# Mutational analysis of a nanobody against a Thermococcaceae protein

The target is a dinitrogenase iron-molybdenum cofactor biosynthesis domain-containing protein from Thermococcaceae.

Target sequence: MHIVVATTRGGLDDFVSQHFGRAQTFTVVDVDESGNITDVRVVPNPAHSAPRAAGIQAAQFCIDNGANAVIAGTFGPNASQVLQTAGIKFISVPPMMTVEQAIKTFLHEEL

Starting nanobody, numbered sequentially along the chain: DVQLVESGGGLVQPGGSLRLSCAASESISGIIQLAWYRQGPGEQRELVAVITRSGRPAYADSVKGRFTISRDNAKNMVYLLMSNLRPEDTAVYYCNRFLSGPWGQGTQVTVSS

Backbone model:
């Protein structure tokens, strides 16, 4: 399972970015069938500096990277629509939540 | 489960300082995020500060630059150092896991001249 989390610096100890579309990076977390984290990668968000339509571009990036789920503080209506149409689950989390806590919370609700 | 007991509250003048303590009944080293919350008179409980497993803090905008959260895993303690206190900081302060209950009794902080 590939979970894409909007972040700034990235990594499990980083806080989830408040806004999906213009996040500086995405932290890509791979989880096995037992709920164990097997890989963590930090990639630049190509939409961060987009002059417009950042939410659509960020959602397309997640689709192209095979995301099963996406986590951020908030999703704009355009990003939400693109993710929903692609059948990708997207989850809003409260401020000041780390990537690790968000992954744990998501897995607890799904398992 | 881990029980967390708050202490260190009191009456303090505006501009004053106070250090709150939170003692855990078990090891906190495995807890991903610990937090301080507060609830003022007639208000909802609000998140004030969090600290990650590695000791990285984050704060609500209303307290940034004035409050410092820390954790001491060896002593199973979480702290909140409050500086430059204002009347609006008057509240019962609670320590807990991030987004978790149950809640302890809290510790009262009153900022008044």

All structures are computer models, and every effect on binding is predicted from them rather than measured.

(1) The first variant, I32->H, replaces a CDR1 isoleucine that rests against the target's helical residues E100, Q101 and K104. This mutation in the binder is expected to lower affinity for the target sharply. The variant cannot be placed reliably on the target, so its contacts are unknown. A polar ring may be a poor substitute for an aliphatic group lying along the carbon stems of these side chains. The starting design remains the incumbent, the best design so far.

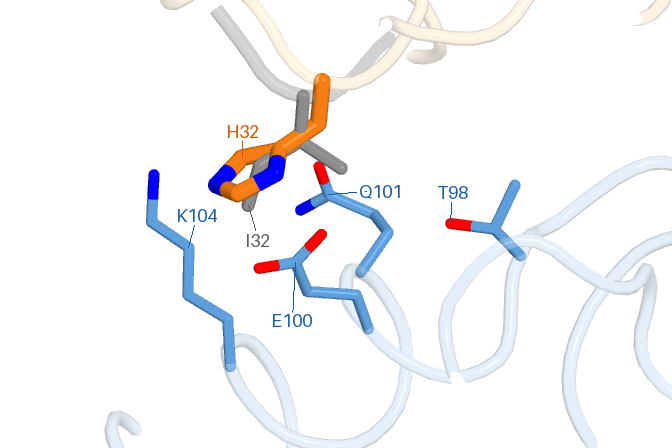
I32->H near target T98, E100, Q101 and K104, with the old side chain in gray, the new one in orange and target residues in blue. Dashes in these pictures mark polar contacts in a single prediction; only those that persist from model to model count as bonds in the text.

(2) I32->A shortens the same side chain, which spans target E100, Q101 and K104, to a methyl group. Against the incumbent, the variant is predicted to bind more weakly. A32 still touches E100 but no longer reaches Q101 or K104, suggesting that isoleucine's length is needed to cover this face of the helix. I32 stays.

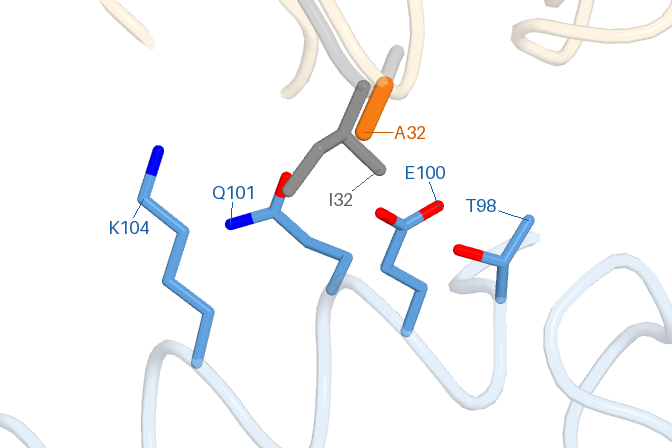
I32->A beside target T98, E100, Q101 and K104.

(3) Q33->H alters a CDR1 glutamine that hydrogen-bonds to the backbone of target M96 and T98, also bonds to the T98 side chain, and lies against M97 and T98. In our computational screen, the mutation is predicted to weaken binding greatly. No dependable binding geometry emerges. The shorter, stiffer histidine probably cannot put a donor and an acceptor where the glutamine amide does, and Q33 is kept.

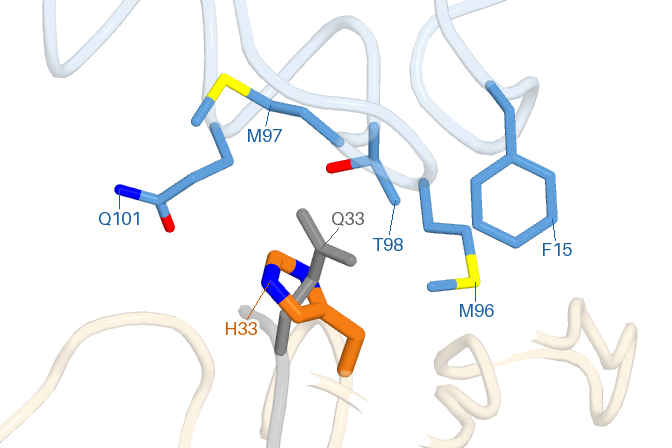
Q33->H with target F15, M96, M97, T98 and Q101.

(4) S54->Y puts an aromatic ring in place of a CDR2 serine that hydrogen-bonds to target D13. The mutation is expected to raise affinity for the target. Y54 gives up the hydrogen bond and lies against D13, while binder R56 gains packing against target R9. The broader contact with this loop plausibly outweighs a small polar bond that must compete with water. This variant becomes the incumbent.

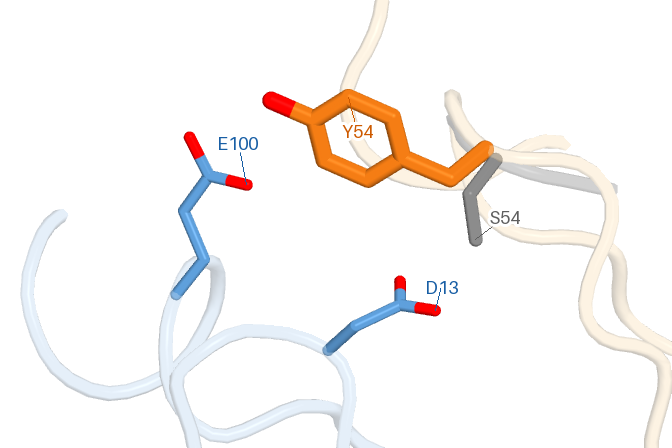
S54->Y next to target D13 and E100.

(5) V50->L lengthens a CDR2 side chain seated on the hydrophobic target residues F15 and M96. Compared with the incumbent, the variant binds more weakly in the prediction. L50 touches the same residues, but binder Q33 loses a hydrogen bond to target T98, and binder A58 loses contact with M96. The added bulk seems to push neighbouring parts of the interface apart, so V50 is retained.

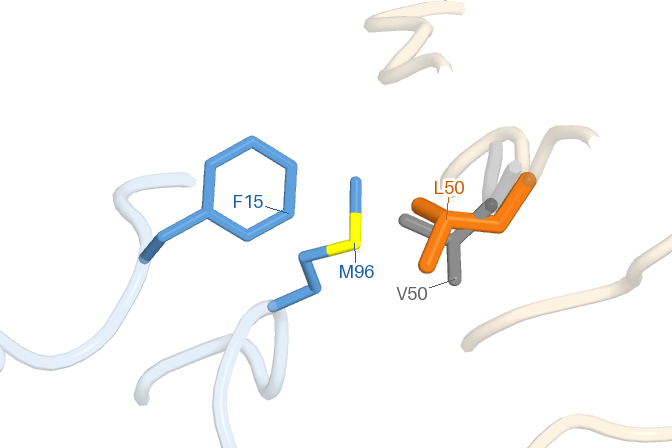
V50->L facing target F15 and M96.

(6) T52->H changes a CDR2 threonine that hydrogen-bonds to target D13 and sits against D13, F15 and T98. Our screen predicts that the mutation strengthens binding. H52 still touches D13 and T98 and now hydrogen-bonds to target E100. The D13 bond and the F15 contact are gone, and binder Q33 no longer touches target M97. Reaching E100 may compensate, or removing threonine's branched side chain may ease the local fit. H52 joins Y54 in the incumbent.

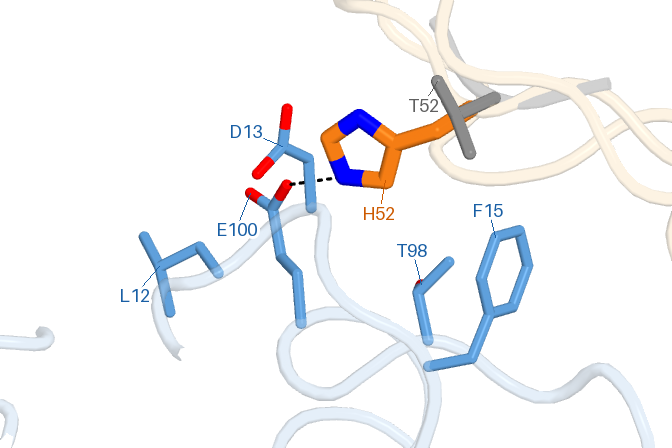
T52->H among target L12, D13, F15, T98 and E100.

(7) R53->G removes the CDR2 side chain that forms a salt bridge with target E100. This change in the binder is expected to lower affinity substantially. The modelled complex is too uncertain to read contacts from. Glycine cannot pair with E100 and also makes the loop more flexible, and either effect could contribute. The incumbent keeps R53.

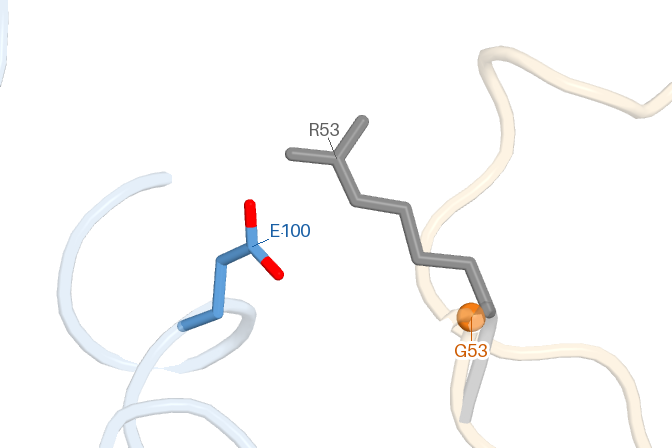
R53->G and target E100, with the variant overlaid on the earlier design's pose.

(8) F98->H exchanges the ring of a CDR3 phenylalanine that lies against target M96 and M97. Relative to the incumbent, the variant is predicted to bind far more weakly. It finds no convincing position on the target. Methionines pack well against nonpolar aromatic faces, so the smaller, more polar imidazole probably suits this patch poorly. F98 stays.

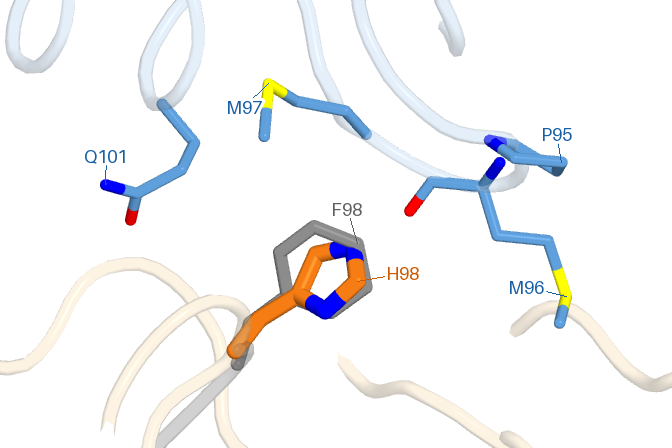
F98->H alongside target P95, M96, M97 and Q101.

(9) Y54->W enlarges the CDR2 aromatic residue that rests on target D13. In the screen, the mutation is predicted to weaken binding severely. No trustworthy arrangement of the complex is obtained. The wider indole may not fit where the phenol does, or the tyrosine hydroxyl may matter in a way the contacts do not show. Y54 is kept.

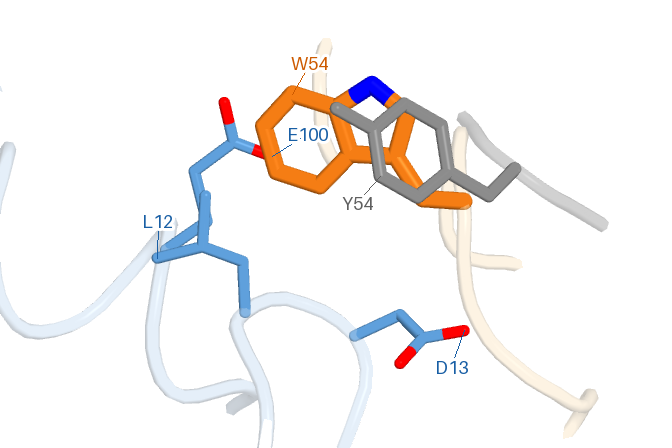
Y54->W near target L12, D13 and E100, with the variant superimposed on the earlier design's pose.

(10) H52->S places a small hydroxyl side chain where histidine touches target D13 and T98 and hydrogen-bonds to E100. The mutation is expected to raise affinity for the target. S52 trades those contacts for a hydrogen bond to D13, and binder Q33 regains its contact with target M97. Serine thus offers the bond that threonine made without the branching methyl group, which may let the surrounding residues settle better. The incumbent now carries S52 and Y54.

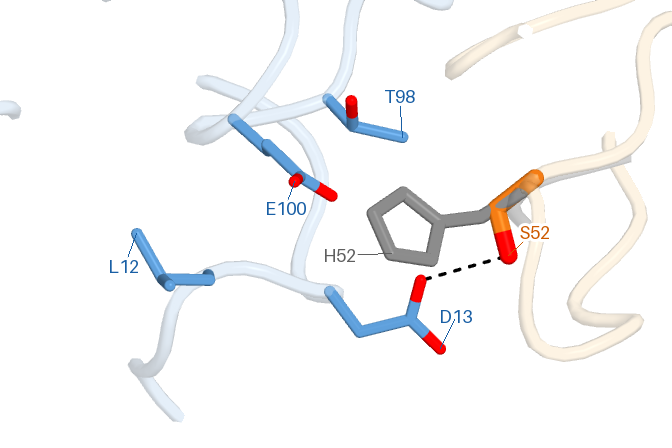
H52->S with target L12, D13, T98 and E100.

(11) G55->S adds a side chain to a CDR2 glycine that has no consistent contact with the target. Set against the incumbent, the variant is computed to bind much more weakly. Its placement on the target is unresolved, and contacts do not explain the loss. Glycine may allow a backbone turn that positions the neighbouring binder residues and that serine would strain. G55 remains.

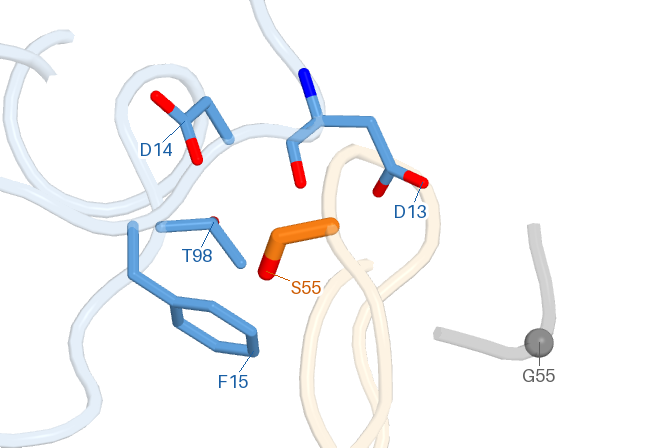
G55->S near target D13, D14, F15 and T98, with the variant laid over the earlier design's pose.

(12) I32->H returns, now in the binder carrying S52 and Y54, where isoleucine still lies along target E100, Q101 and K104. Our screen predicts that it weakens binding greatly. Here H32 keeps contact with the same residues and adds a hydrogen bond to E100, so the contacts alone do not account for the result. The bond may fail to repay the cost of stripping water from a polar ring. The incumbent is unchanged.

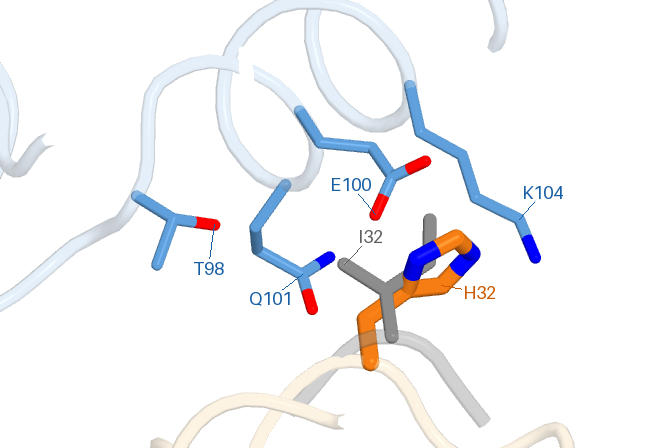
I32->H shown with target T98, E100, Q101 and K104.

(13) Y54->S restores the original serine in place of the tyrosine lying on target D13. The reversion is expected to lower affinity for the target. S54 recovers its hydrogen bond to D13, but binder Q33 loses a contact that it makes with target Q101 in the incumbent. Tyrosine is therefore preferred to serine whether binder position 52 holds threonine or serine, probably for its broader packing, and it is retained.

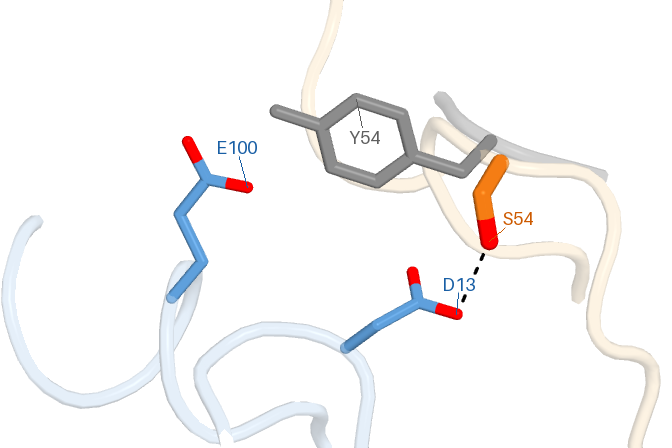
Y54->S beside target D13 and E100.

(14) R53->D reverses the charge of the arginine paired with target E100. Versus the incumbent, the variant is predicted to bind far more weakly. D53 puts a carboxylate close to those of target D13 and E100, so repulsion likely replaces attraction. Together with the glycine variant, this points to a preference for positive charge here. R53 stays.

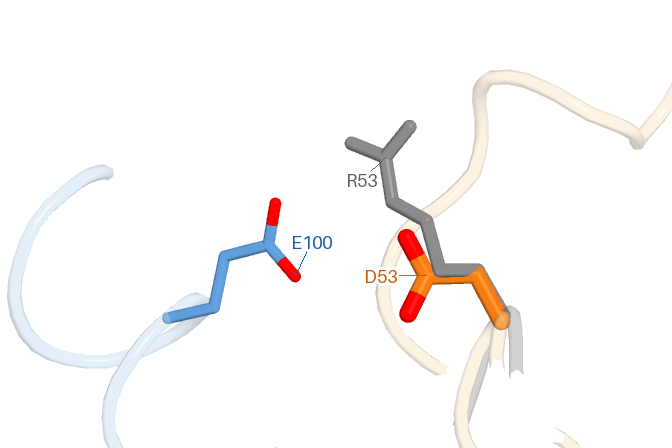
R53->D opposite target E100.

(15) I32->Y introduces a large aromatic residue where isoleucine meets target E100, Q101 and K104. In our computational screen, it is predicted to weaken binding sharply. Y32 touches the same residues, so no lost contact explains the drop. Since alanine costs affinity in the predictions and both tested rings cost more, the helix seems to favor a medium-sized aliphatic shape. I32 is kept.

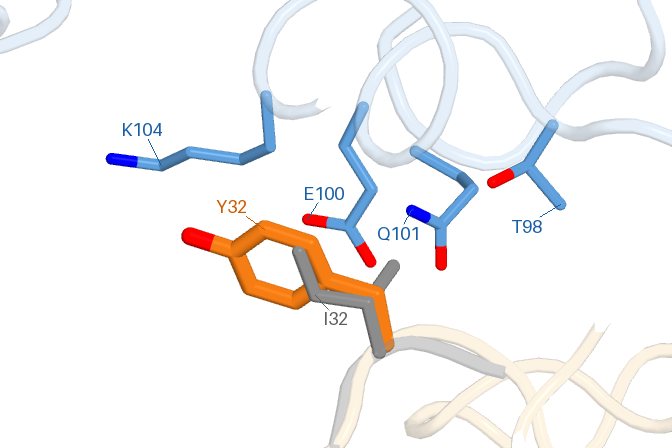
I32->Y against target T98, E100, Q101 and K104.

(16) V50->M swaps the compact valine on target F15 and M96 for a longer, flexible side chain. This mutation is expected to lower affinity by a wide margin. M50 keeps the same partners, and binder R56 even gains a hydrogen bond to the backbone of target D13, which leaves the loss unexplained by contacts. As with leucine, the likely difficulty is too much volume for a space that valine already fills. V50 remains.

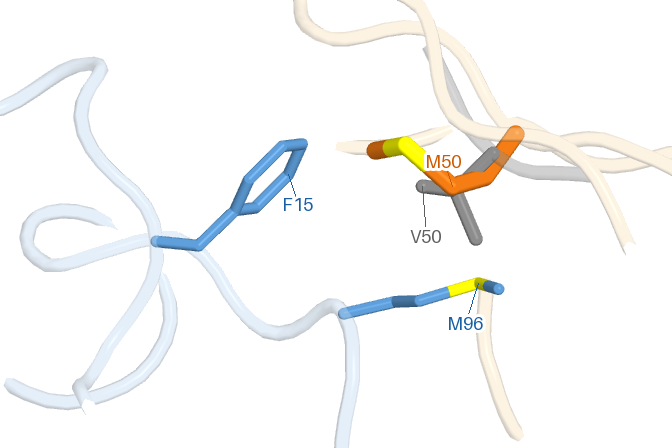
V50->M with target F15 and M96.

(17) Q33->Y replaces the glutamine that hydrogen-bonds to target M96 and T98 and touches M97, T98 and Q101. Compared with the incumbent, the variant is predicted to bind much more weakly. The model yields no reliable bound orientation. Like histidine, tyrosine presumably cannot reproduce the amide's bonds to the target backbone, and its bulk may also crowd the loop. Q33 is retained.

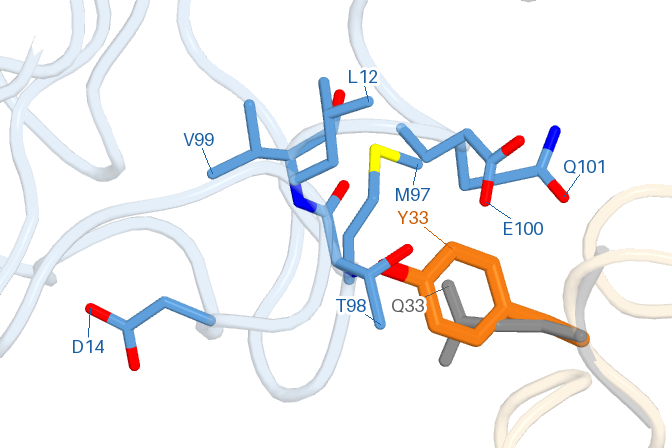
Q33->Y among target L12, D14, M97, T98, V99, E100 and Q101, with the variant overlaid on the earlier design's pose.

(18) R56->S shortens a CDR2 arginine that forms a salt bridge with target D14, touches D13 and F15, and lies near the like-charged R9. Our screen predicts that binding is essentially unchanged. S56 hydrogen-bonds to D13 instead. That bond and relief from repulsion by R9 may roughly balance the lost salt bridge and packing. With no clear gain, the incumbent keeps R56.

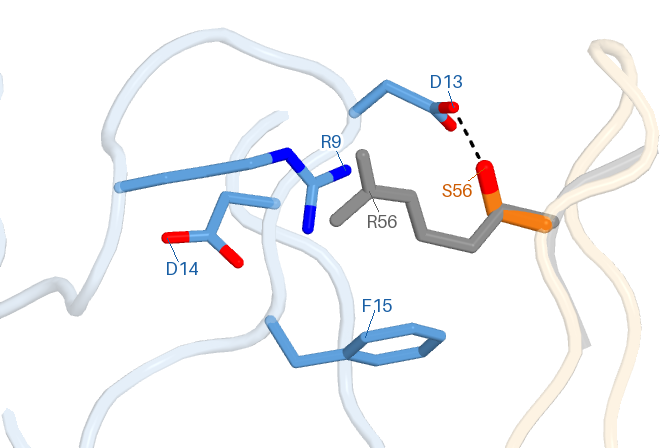
R56->S near target R9, D13, D14 and F15.

The best design overall is variant 10, which differs from the start by T52->S/S54->Y. It is predicted to bind far more tightly than the starting nanobody, and its interface is modelled with confidence.

Final sequence: DVQLVESGGGLVQPGGSLRLSCAASESISGIIQLAWYRQGPGEQRELVAVISRYGRPAYADSVKGRFTISRDNAKNMVYLLMSNLRPEDTAVYYCNRFLSGPWGQGTQVTVSS

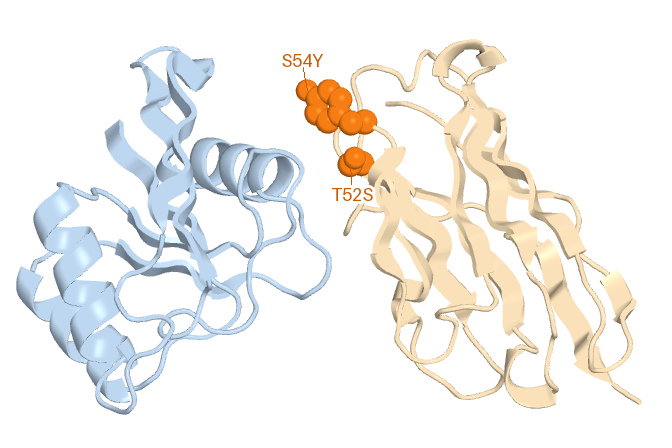
The whole final complex, with the target in pale blue, the binder in pale orange and the side chains that differ from the start as orange spheres.

The predictions favor a binder that combines closely fitted nonpolar side chains with well-placed polar groups. In CDR1, they favor aliphatic I32 against the target helix at E100, Q101 and K104, and the Q33 amide bonded to the backbone of target M96 and T98. The target's hydrophobic residues are best met by compact V50 on F15 and M96 and by the nonpolar ring of binder F98 on M96 and M97. Binder L47, A58 and L99 extend this packing, although no variant tests them.

Around the target's acidic D13 and E100, the predictions favor a small hydroxyl at binder position 52, a positive charge at 53 and tyrosine at 54, followed by glycine at 55. Binder position 56 accepts either arginine or serine. The changes to avoid, by these predictions, are rings at 32 or 33, truncation at 32, longer side chains at 50, loss or reversal of the charge at 53, tryptophan or a return to serine at 54, serine at 55 and histidine at 98. An added hydrogen bond is no guarantee of a predicted gain when the new side chain's size or polarity is ill suited to its site.